The surface this binder covers is made mostly of loops, with a little strand at one edge, and it offers exposed backbone alongside proline, valine and aromatic side chains. It belongs to a Streptomyces protein containing a peptidoglycan recognition protein family domain, and the sequence shown may be a single domain. All structures and binding outcomes here are computed rather than measured.

Target: MTPLPRRTFLTALGAAASVAVAGPSPAAAATTAAAAAYTLLSRSQWGADESLRFAADGTERWPPAYSPVQTLTVHHTDDGSTDPDPAARVRAIYRNNAVNQKDPYGDMGYNYLIDENGRVYEGRWSGTDGTPAHDAAGRLVTGAHVQGYNSGNVGIALLGTLTNTPPSAAARATLVRLLADLATRHLIDPRGKVVYRNPVSGVSRAAPAIGGHRHWASTDCPGTLYTAMPALREEVAALMAG

Starting minibinder, 77 residues: MTREELKKELSKEDPEFAKYLDADPSELSEEELKKFQEFRKALEKIYERYKKEGREKDAEAVLREMRRLGMDYPFNN

A model of the two together, with the target as the first chain:
Amino acid sequence: MTPLPRRTFLTALGAAASVAVAGPSPAAAATTAAAAAYTLLSRSQWGADESLRFAADGTERWPPAYSPVQTLTVHHTDDGSTDPDPAARVRAIYRNNAVNQKDPYGDMGYNYLIDENGRVYEGRWSGTDGTPAHDAAGRLVTGAHVQGYNSGNVGIALLGTLTNTPPSAAARATLVRLLADLATRHLIDPRGKVVYRNPVSGVSRAAPAIGGHRHWASTDCPGTLYTAMPALREEVAALMAG
Amino acid sequence: MTREELKKELSKEDPEFAKYLDADPSELSEEELKKFQEFRKALEKIYERYKKEGREKDAEAVLREMRRLGMDYPFNN
Repeated sequence: MTPLPRRTFLTALGAAASVAVAGPSPAAAATTAAAAAYTLLSRSQWGADESLRFAADGTERWPPAYSPVQTLTVHHTDDGSTDPDPAARVRAIYRNNAVNQKDPYGDMGYNYLIDENGRVYEGRWSGTDGTPAHDAAGRLVTGAHVQGYNSGNVGIALLGTLTNTPPSAAARATLVRLLADLATRHLIDPRGKVVYRNPVSGVSRAAPAIGGHRHWASTDCPGTLYTAMPALREEVAALMAG
Repeated sequence: MTREELKKELSKEDPEFAKYLDADPSELSEEELKKFQEFRKALEKIYERYKKEGREKDAEAVLREMRRLGMDYPFNN
């Protein structure tokens, strides 16, 4: 991901912008990705209590491991909260994943979360270099959102219960923008299928490049987004092409 | 438990397992990755045994190593 050049219009691309669909130059890819702006809140910005990642003796409970991105997977949190402050809900989900749930992870399991106002939250801790969800080389930090298939599988969760309710328009639009950014950065065909290979376990299986939790396991997650997935992929592809 | 104690425990099943605790799975050949799977299962068995025996601190130490290696177990979301 490359930052926007000096303060030009957020939606405008410079004359030097060019994007190759396969193997784009860093400058061309950055120009295309920068046009799809969205707000991303770092762990510190949403108030992550980093002490939750450590045992009482100071040891890190879940050291990061990294692998190249292969797939993007969409979830809903289905957290049941009525708290009107989305950051408070993210903090509550984090605390549950990190310490309170059965078999706690020691961190947030999702790589990214999106609230009903269309803000993105950095999830799973990815080291100290300031690159959300990734190391400095662009590899994904392994989360916990699809048992057996977490390595290289970006977990993106929309806050709320989407079993019978579509996401808000703002969350939906931001999801498309985030997916397009990730697909561009990682050279993913949003309409494609891949043979996912877990680099740690060696297991492999066919999977859509952009899917929902239900594509991997027996679950209703991500609710209405599962049936909307074909349209979502087309919207992502259209954004990447523009 | 310490990493050296865990290596000794792993070595009871197979002397080669100790070295895989220090491996980067993404750099293993296909043949090494097959052996790594036997090692991974040995780690999981040790973790489950310690959990069943109520040895929570030892189980946590094993889990931390499994996580450092990028293993998904036991993520049950």

At the start, the binder's Pro25, in a loop, and Gln37 and Arg40, on helix 3, meet the target's Val200–Ser201 loop. On helix 4, Arg64, Arg67 and Arg68 cover the patch around target Trp62, Pro63 and Tyr105. In the binder's tail, Asp72 hydrogen-bonds to the backbone of target Gly148, Tyr149 and Asn150.

## Trial 1: F75L

The binder with F75L is predicted to be comparable to the running best, the starting design. In the tail, phenylalanine rests against target Trp62, Tyr105 and Ala144. The smaller leucine keeps only Tyr105, while binder Met71 gains target Val200. The ring appears dispensable, but the mutation is not kept.

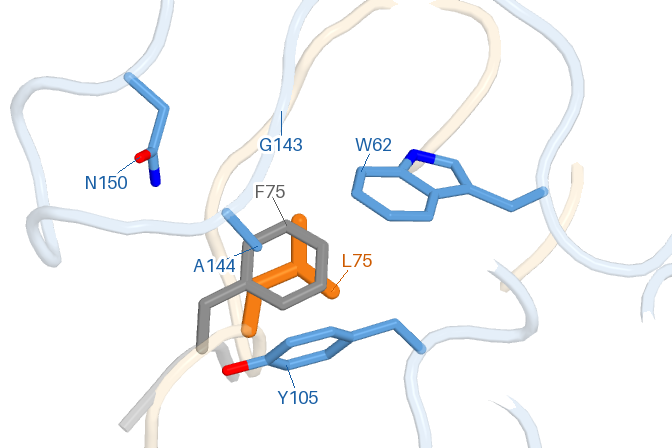
F75L beside target Trp62, Tyr105 and Ala144, with the old side chain gray, the new one orange and target residues blue. Each close-up shows one of several predicted models, with close polar atoms joined by dashes; the text follows the consensus of the predictions, so the two can differ.

## Trial 2: Q37I/G70F/N76Y

Here Q37I/G70F/N76Y lowers predicted binding. Gln37 had hydrogen-bonded to the backbone of target Val200 and Ser201, and the tail's Asn76 to target Gln147. Isoleucine's side chain cannot form such bonds, and phenylalanine adds bulk where the binder's Gly70 skimmed the target. The variant cannot be placed reliably, so the cause remains open.

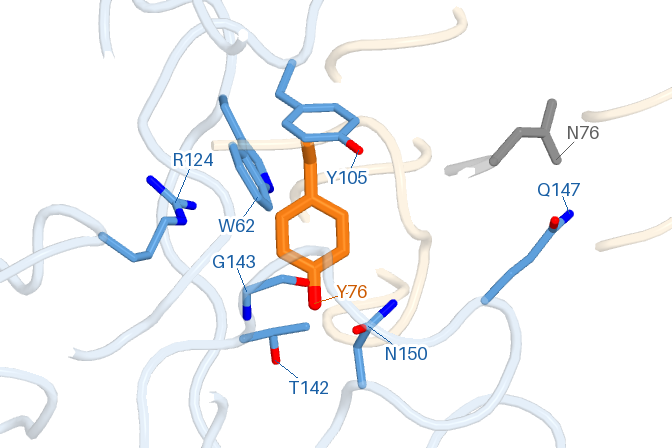
N76Y laid onto the earlier pose, near target Trp62, Tyr105 and Gln147.

## Trial 3: L33F

The takeaway for L33F is that predicted binding improves. On helix 3, leucine only grazed the target, whereas phenylalanine lies across target Arg197 and Pro199 through Gly202. Binder Arg40 also gains target Val200. A broad, flat ring probably fits this strand and loop better than a branched chain. The mutation is carried forward.

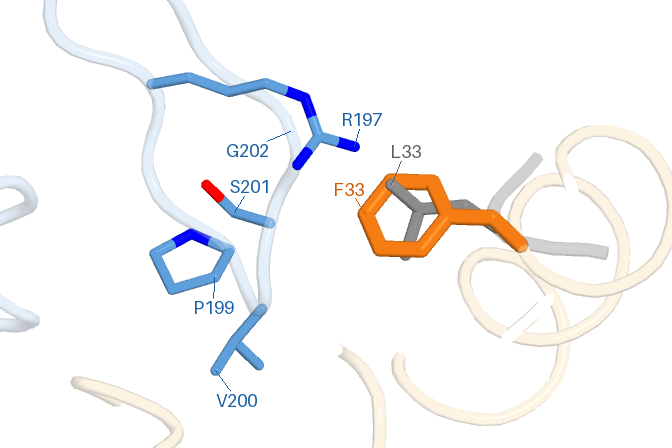
L33F beside target Arg197 and Pro199 through Gly202.

## Trial 4: S26L/Y73F/F75P

Modelled engagement of the target wanes with S26L/Y73F/F75P. Among these loop positions, Leu26 newly reaches target Ser67 and Pro199, and position 73 makes no lasting contact either way. Pro75 trades target Trp62, Tyr105 and Ala144 for Gln147. With gains and losses mixed, no single mutation can be blamed.

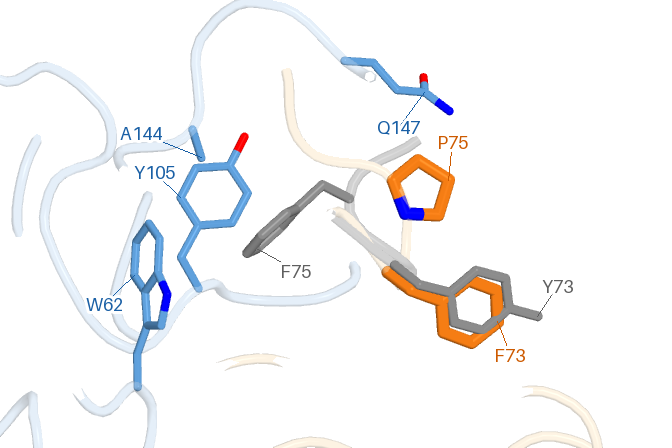
F75P and Y73F with target Trp62, Tyr105, Ala144 and Gln147.

## Trial 5: G70I/M71Y

The computed verdict on G70I/M71Y is greatly reduced binding. Both original loop residues lightly touched target Val200, and the variant has no dependable pose. Glycine may be needed for its small size or backbone freedom, which would also fit trial 2, but neither trial changes it alone.

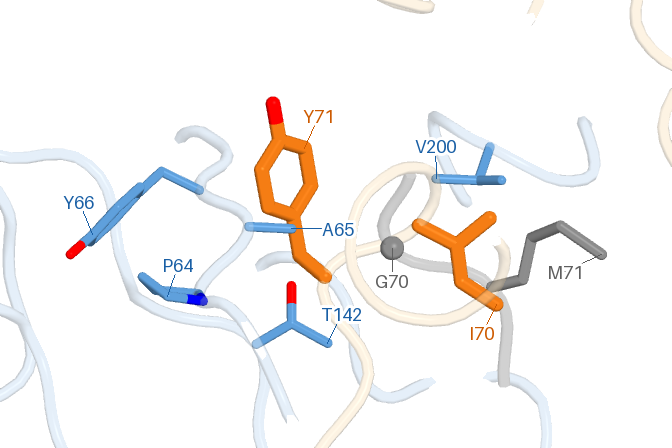
G70I and M71Y laid onto the earlier pose, near target Ala65, Tyr66 and Val200.

## Trial 6: R3K/F33L/R40L

R3K/F33L/R40L is expected to weaken binding. Position 3, on helix 1, has no stable contact, and Leu40 keeps target Val200 but loses Ser201. Leu33 gives up the ring's broad packing, reversing the gain of trial 3, which probably explains at least part of the decline.

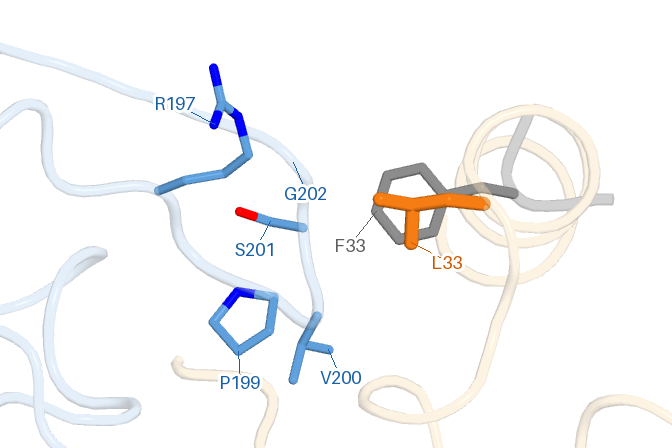
F33L beside target Arg197, Pro199 and Val200.

## Trial 7: S26L/R40I

With S26L/R40I, the binder is predicted to be a far stronger hit than the running best. Ser26 had no lasting partner, but leucine settles against target Ser67, Pro68 and Pro199, plausibly burying nonpolar surface on the proline rings. Ile40 keeps target Ser201, and the backbone of binder Gly70 gains a hydrogen bond to target Ser151. The credit cannot be divided, and both mutations are carried forward.

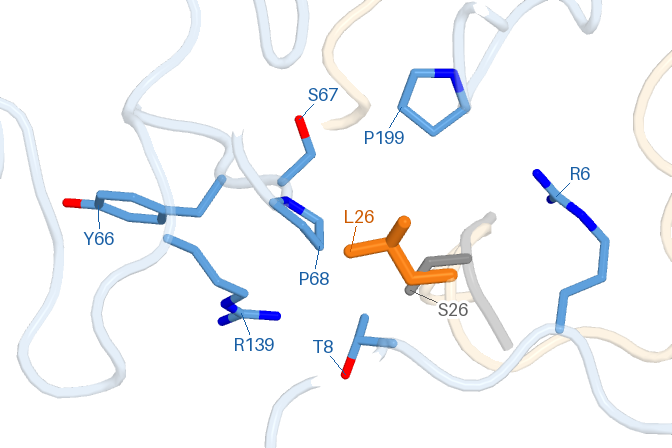
S26L beside target Ser67, Pro68 and Pro199.

## Trial 8: E27K/F33H/F75P

Here E27K/F33H/F75P raises predicted binding. Loop position 27 stays out of steady contact. His33 exchanges broad packing for a hydrogen bond to the backbone of target Pro199. Pro75 leaves the target's aromatic patch, and the backbone hydrogen bond to target Gln147 passes from binder position 75 to Asp72. With so much packing lost, the contacts do not readily explain the gain. All three mutations join the running best.

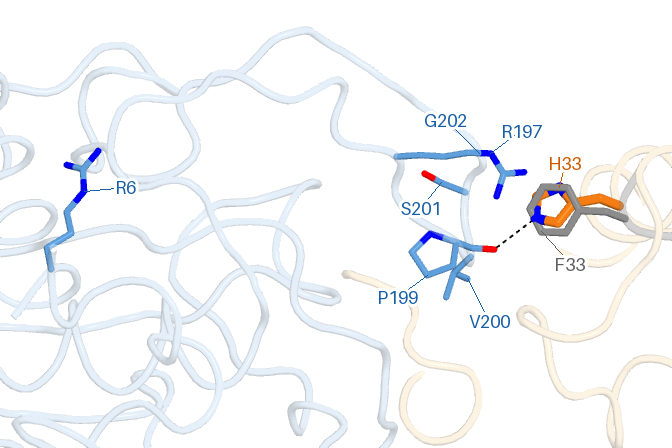
F33H beside target Arg197, Pro199 and Val200.

## Trial 9: D24G/F36I/R68M

For D24G/F36I/R68M, the takeaway is that predicted binding deteriorates sharply. Phe36 on helix 3 had rested on target Val200 and Arg68 on target Pro63, while the loop's Asp24 brushed target Arg139. No reliable pose emerges. Disturbed packing or a loop loosened by glycine could each contribute.

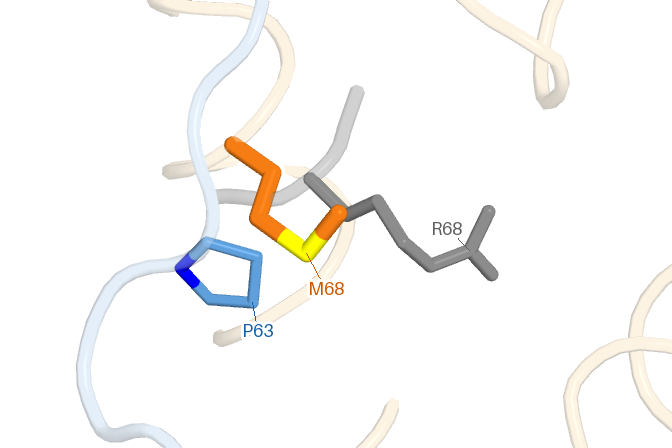
R68M beside target Pro63.

## Trial 10: P75Y

Modelled engagement by the P75Y variant persists essentially unchanged. Proline only grazed target Gln147, whereas tyrosine lies against target Tyr105 and Ala144. Binder Asp72 loses its backbone bond to Gln147, perhaps offsetting the added packing. Proline stays.

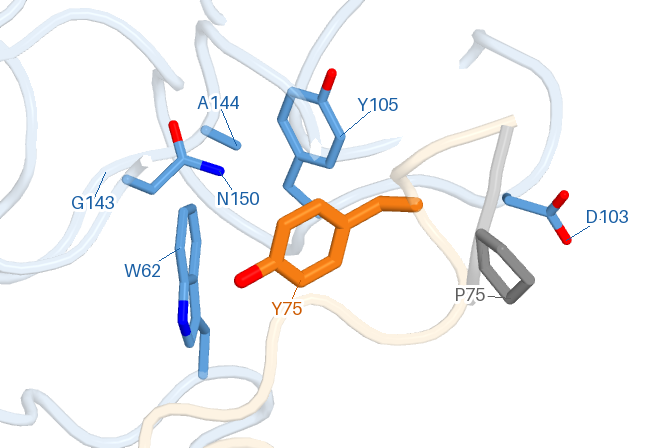
P75Y near target Tyr105 and Ala144, with the old binder laid onto the new pose.

## Trial 11: R64D

The predicted verdict on R64D is much reduced binding. Arginine's long chain lay against target Pro63, but the short aspartate scarcely reaches target Arg61. The pose shifts, and binder Leu26 loses target Ser67 and Pro68. Lost reach, reversed charge or both may unseat helix 4.

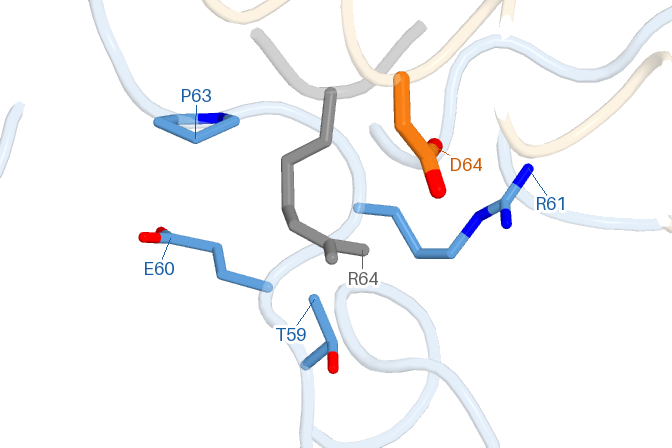
R64D with target Glu60, Arg61 and Pro63.

## Trial 12: L26V/Q37K/P75F

L26V/Q37K/P75F is expected to leave binding about as it is. Val26 keeps leucine's partners, Lys37 loses the hydrogen bond to target Val200, and Phe75 regains target Trp62, Tyr105 and Ala144. Binder Asp24 also forms a salt bridge with target Arg139. Gains and losses may cancel, and the running best stands.

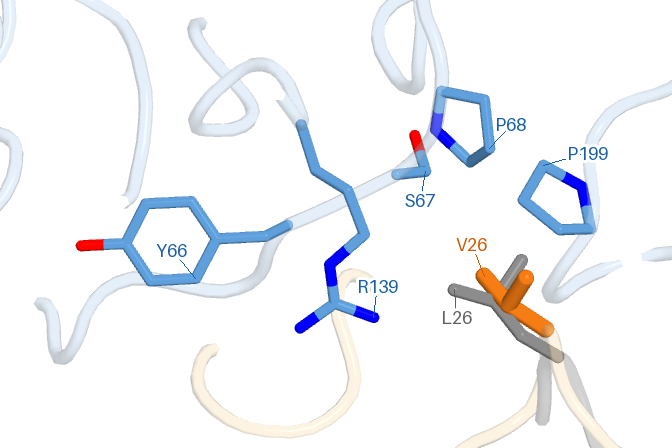
L26V beside target Ser67, Pro68 and Pro199.

## Trial 13: R67K/R68L/D72F

The binder with R67K/R68L/D72F is computed to be a far weaker hit than the running best. Arg67 had hydrogen-bonded to the backbone of target Arg61 and Pro104 while lying against Trp62 and Tyr105, a double role suited to arginine's flat, charged head. The variant also replaces Arg68, on target Pro63, and removes the hydrogen-bonding side chain of binder Asp72. It has no trustworthy pose, and the effects cannot be separated.

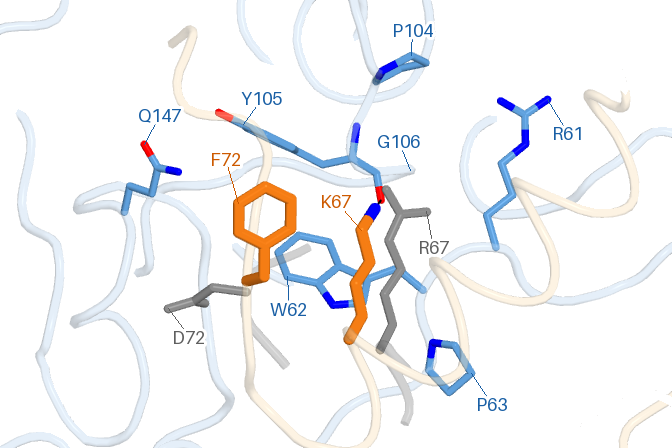
R67K and D72F with target Trp62, Tyr105 and Gln147.

## Trial 14: I40T/R67E/D72P

Here I40T/R67E/D72P greatly lowers predicted binding. Threonine brings a polar group where Ile40 touched target Val200, glutamate reverses the charge at position 67, and proline lacks Asp72's carboxylate. Again the placement is uncertain. The positions shared with trial 13, 67 and 72, are the natural suspects.

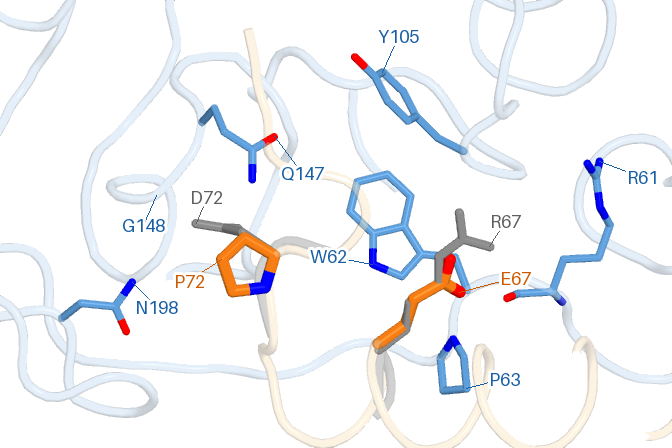
D72P and R67E laid onto the earlier pose, near target Trp62, Tyr105 and Gly148.

## Trial 15: D72N

The takeaway for D72N is a steep deterioration in predicted binding. Aspartate held the target loop from Gln147 to Asn150, whereas asparagine finds no stable contact and the binder adopts a different pose. The two are nearly the same size, which suggests that this loop needs a charged carboxylate to accept its hydrogen bonds.

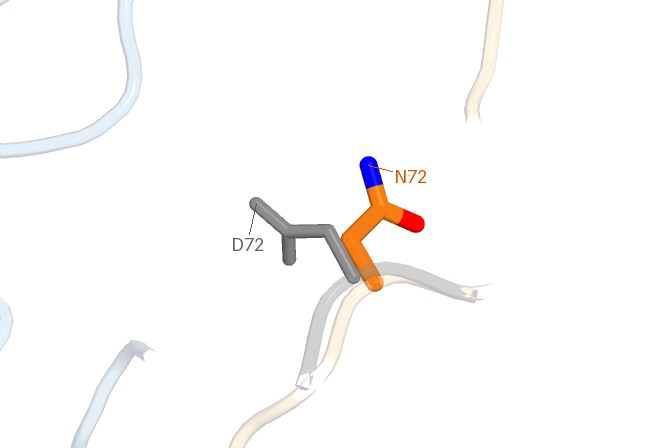
D72N with the old binder laid onto the new pose and no target residue close enough to draw.

## Trial 16: P25V/D72R

Modelled engagement wanes markedly with P25V/D72R. The binder again sits differently: Val25 meets target Lys193 and Ala206 instead of Val200, and Arg72 merely brushes target Val69 and Gln70. Given trial 15, losing the carboxylate could suffice, so valine's own effect is unknown.

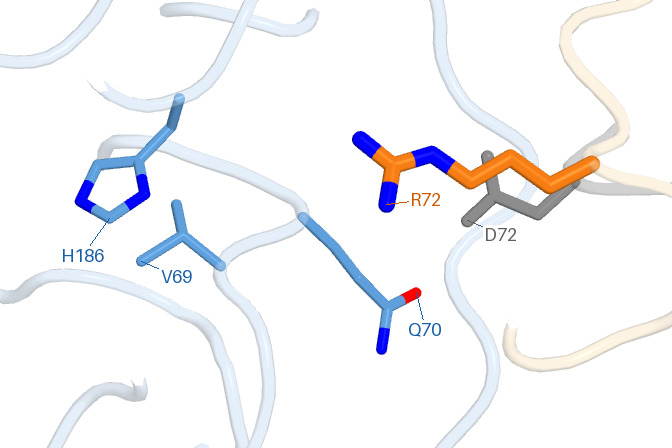
D72R near target Val69, Gln70 and His186, with the old binder laid onto the new pose.

## Trial 17: H33L

The computed verdict on H33L is reduced binding. Leucine cannot make histidine's hydrogen bond to target Pro199 and only skims that residue and Arg197. Binder Gln37 also loses its bond to target Val200. Together with trial 3, this suggests that position 33 prefers a ring, whether it packs or hydrogen-bonds.

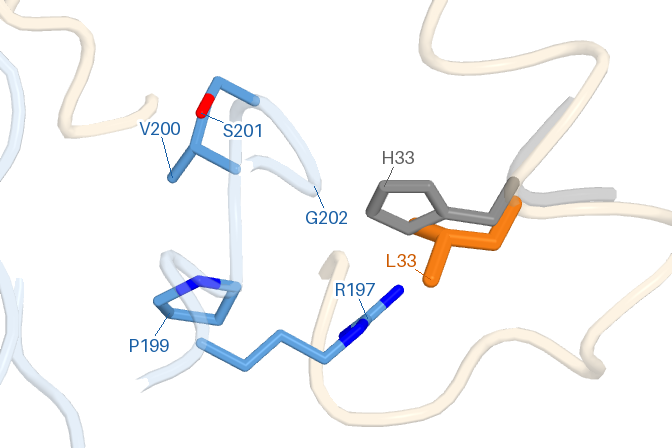
H33L beside target Arg197, Pro199 and Val200.

## Trial 18: H33L/I40Q/P75F

H33L/I40Q/P75F is expected to weaken binding. Gln40 adds a hydrogen bond to the backbone of target Val200, Phe75 returns to the aromatic patch, and binder Glu30 forms a salt bridge with target Arg197. These gains apparently fail to outweigh the losses, which include His33's bond to target Pro199 and Leu26's contact with target Pro68.

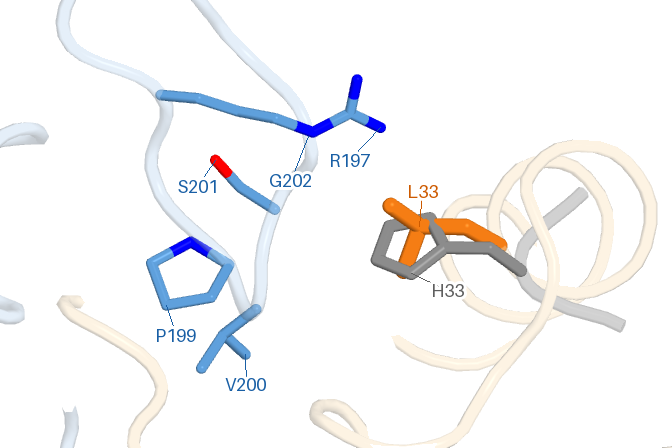
H33L with target Arg197 and Pro199 through Gly202.

## The resulting design

The overall best comes from trial 8. It carries S26L/E27K/L33H/R40I/F75P relative to the start and is predicted to bind far better, with a confidently modelled interface.

Final sequence: MTREELKKELSKEDPEFAKYLDADPLKLSEEEHKKFQEFIKALEKIYERYKKEGREKDAEAVLREMRRLGMDYPPNN

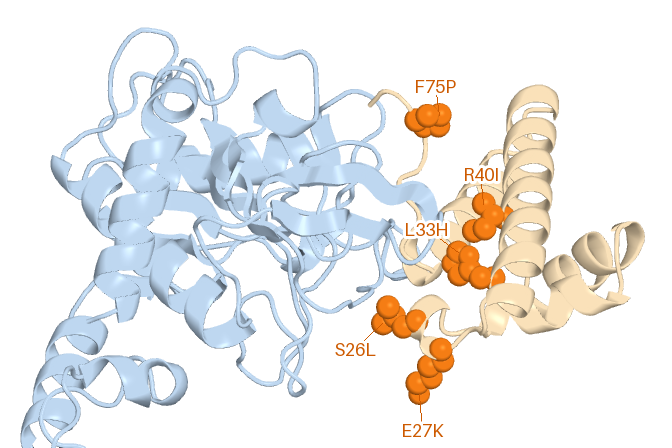
The final complex, with the target pale blue, the binder pale orange and side chains that differ from the start as orange spheres.

## What the target wants

The predictions favor an aspartate at binder position 72, facing the target's Gln147–Asn150 loop, where even asparagine fails. They also favor arginines on helix 4 against target Trp62, Pro63 and Tyr105. The evidence is direct for Arg64, while Arg67 and Arg68 change only alongside other residues.

Around target Pro199 and Val200, they favor histidine or phenylalanine over leucine at binder position 33. Nonpolar side chains at 26 and 40 bring a large predicted gain as the pair Leu26 and Ile40, and Pro25, Phe36 and Gln37 complete that face. Position 75 is tolerant, and extra packing there brings no clear benefit.

The changes to avoid are replacing Asp72, putting acidic residues in place of the helix 4 arginines and, less certainly, adding bulk at Gly70.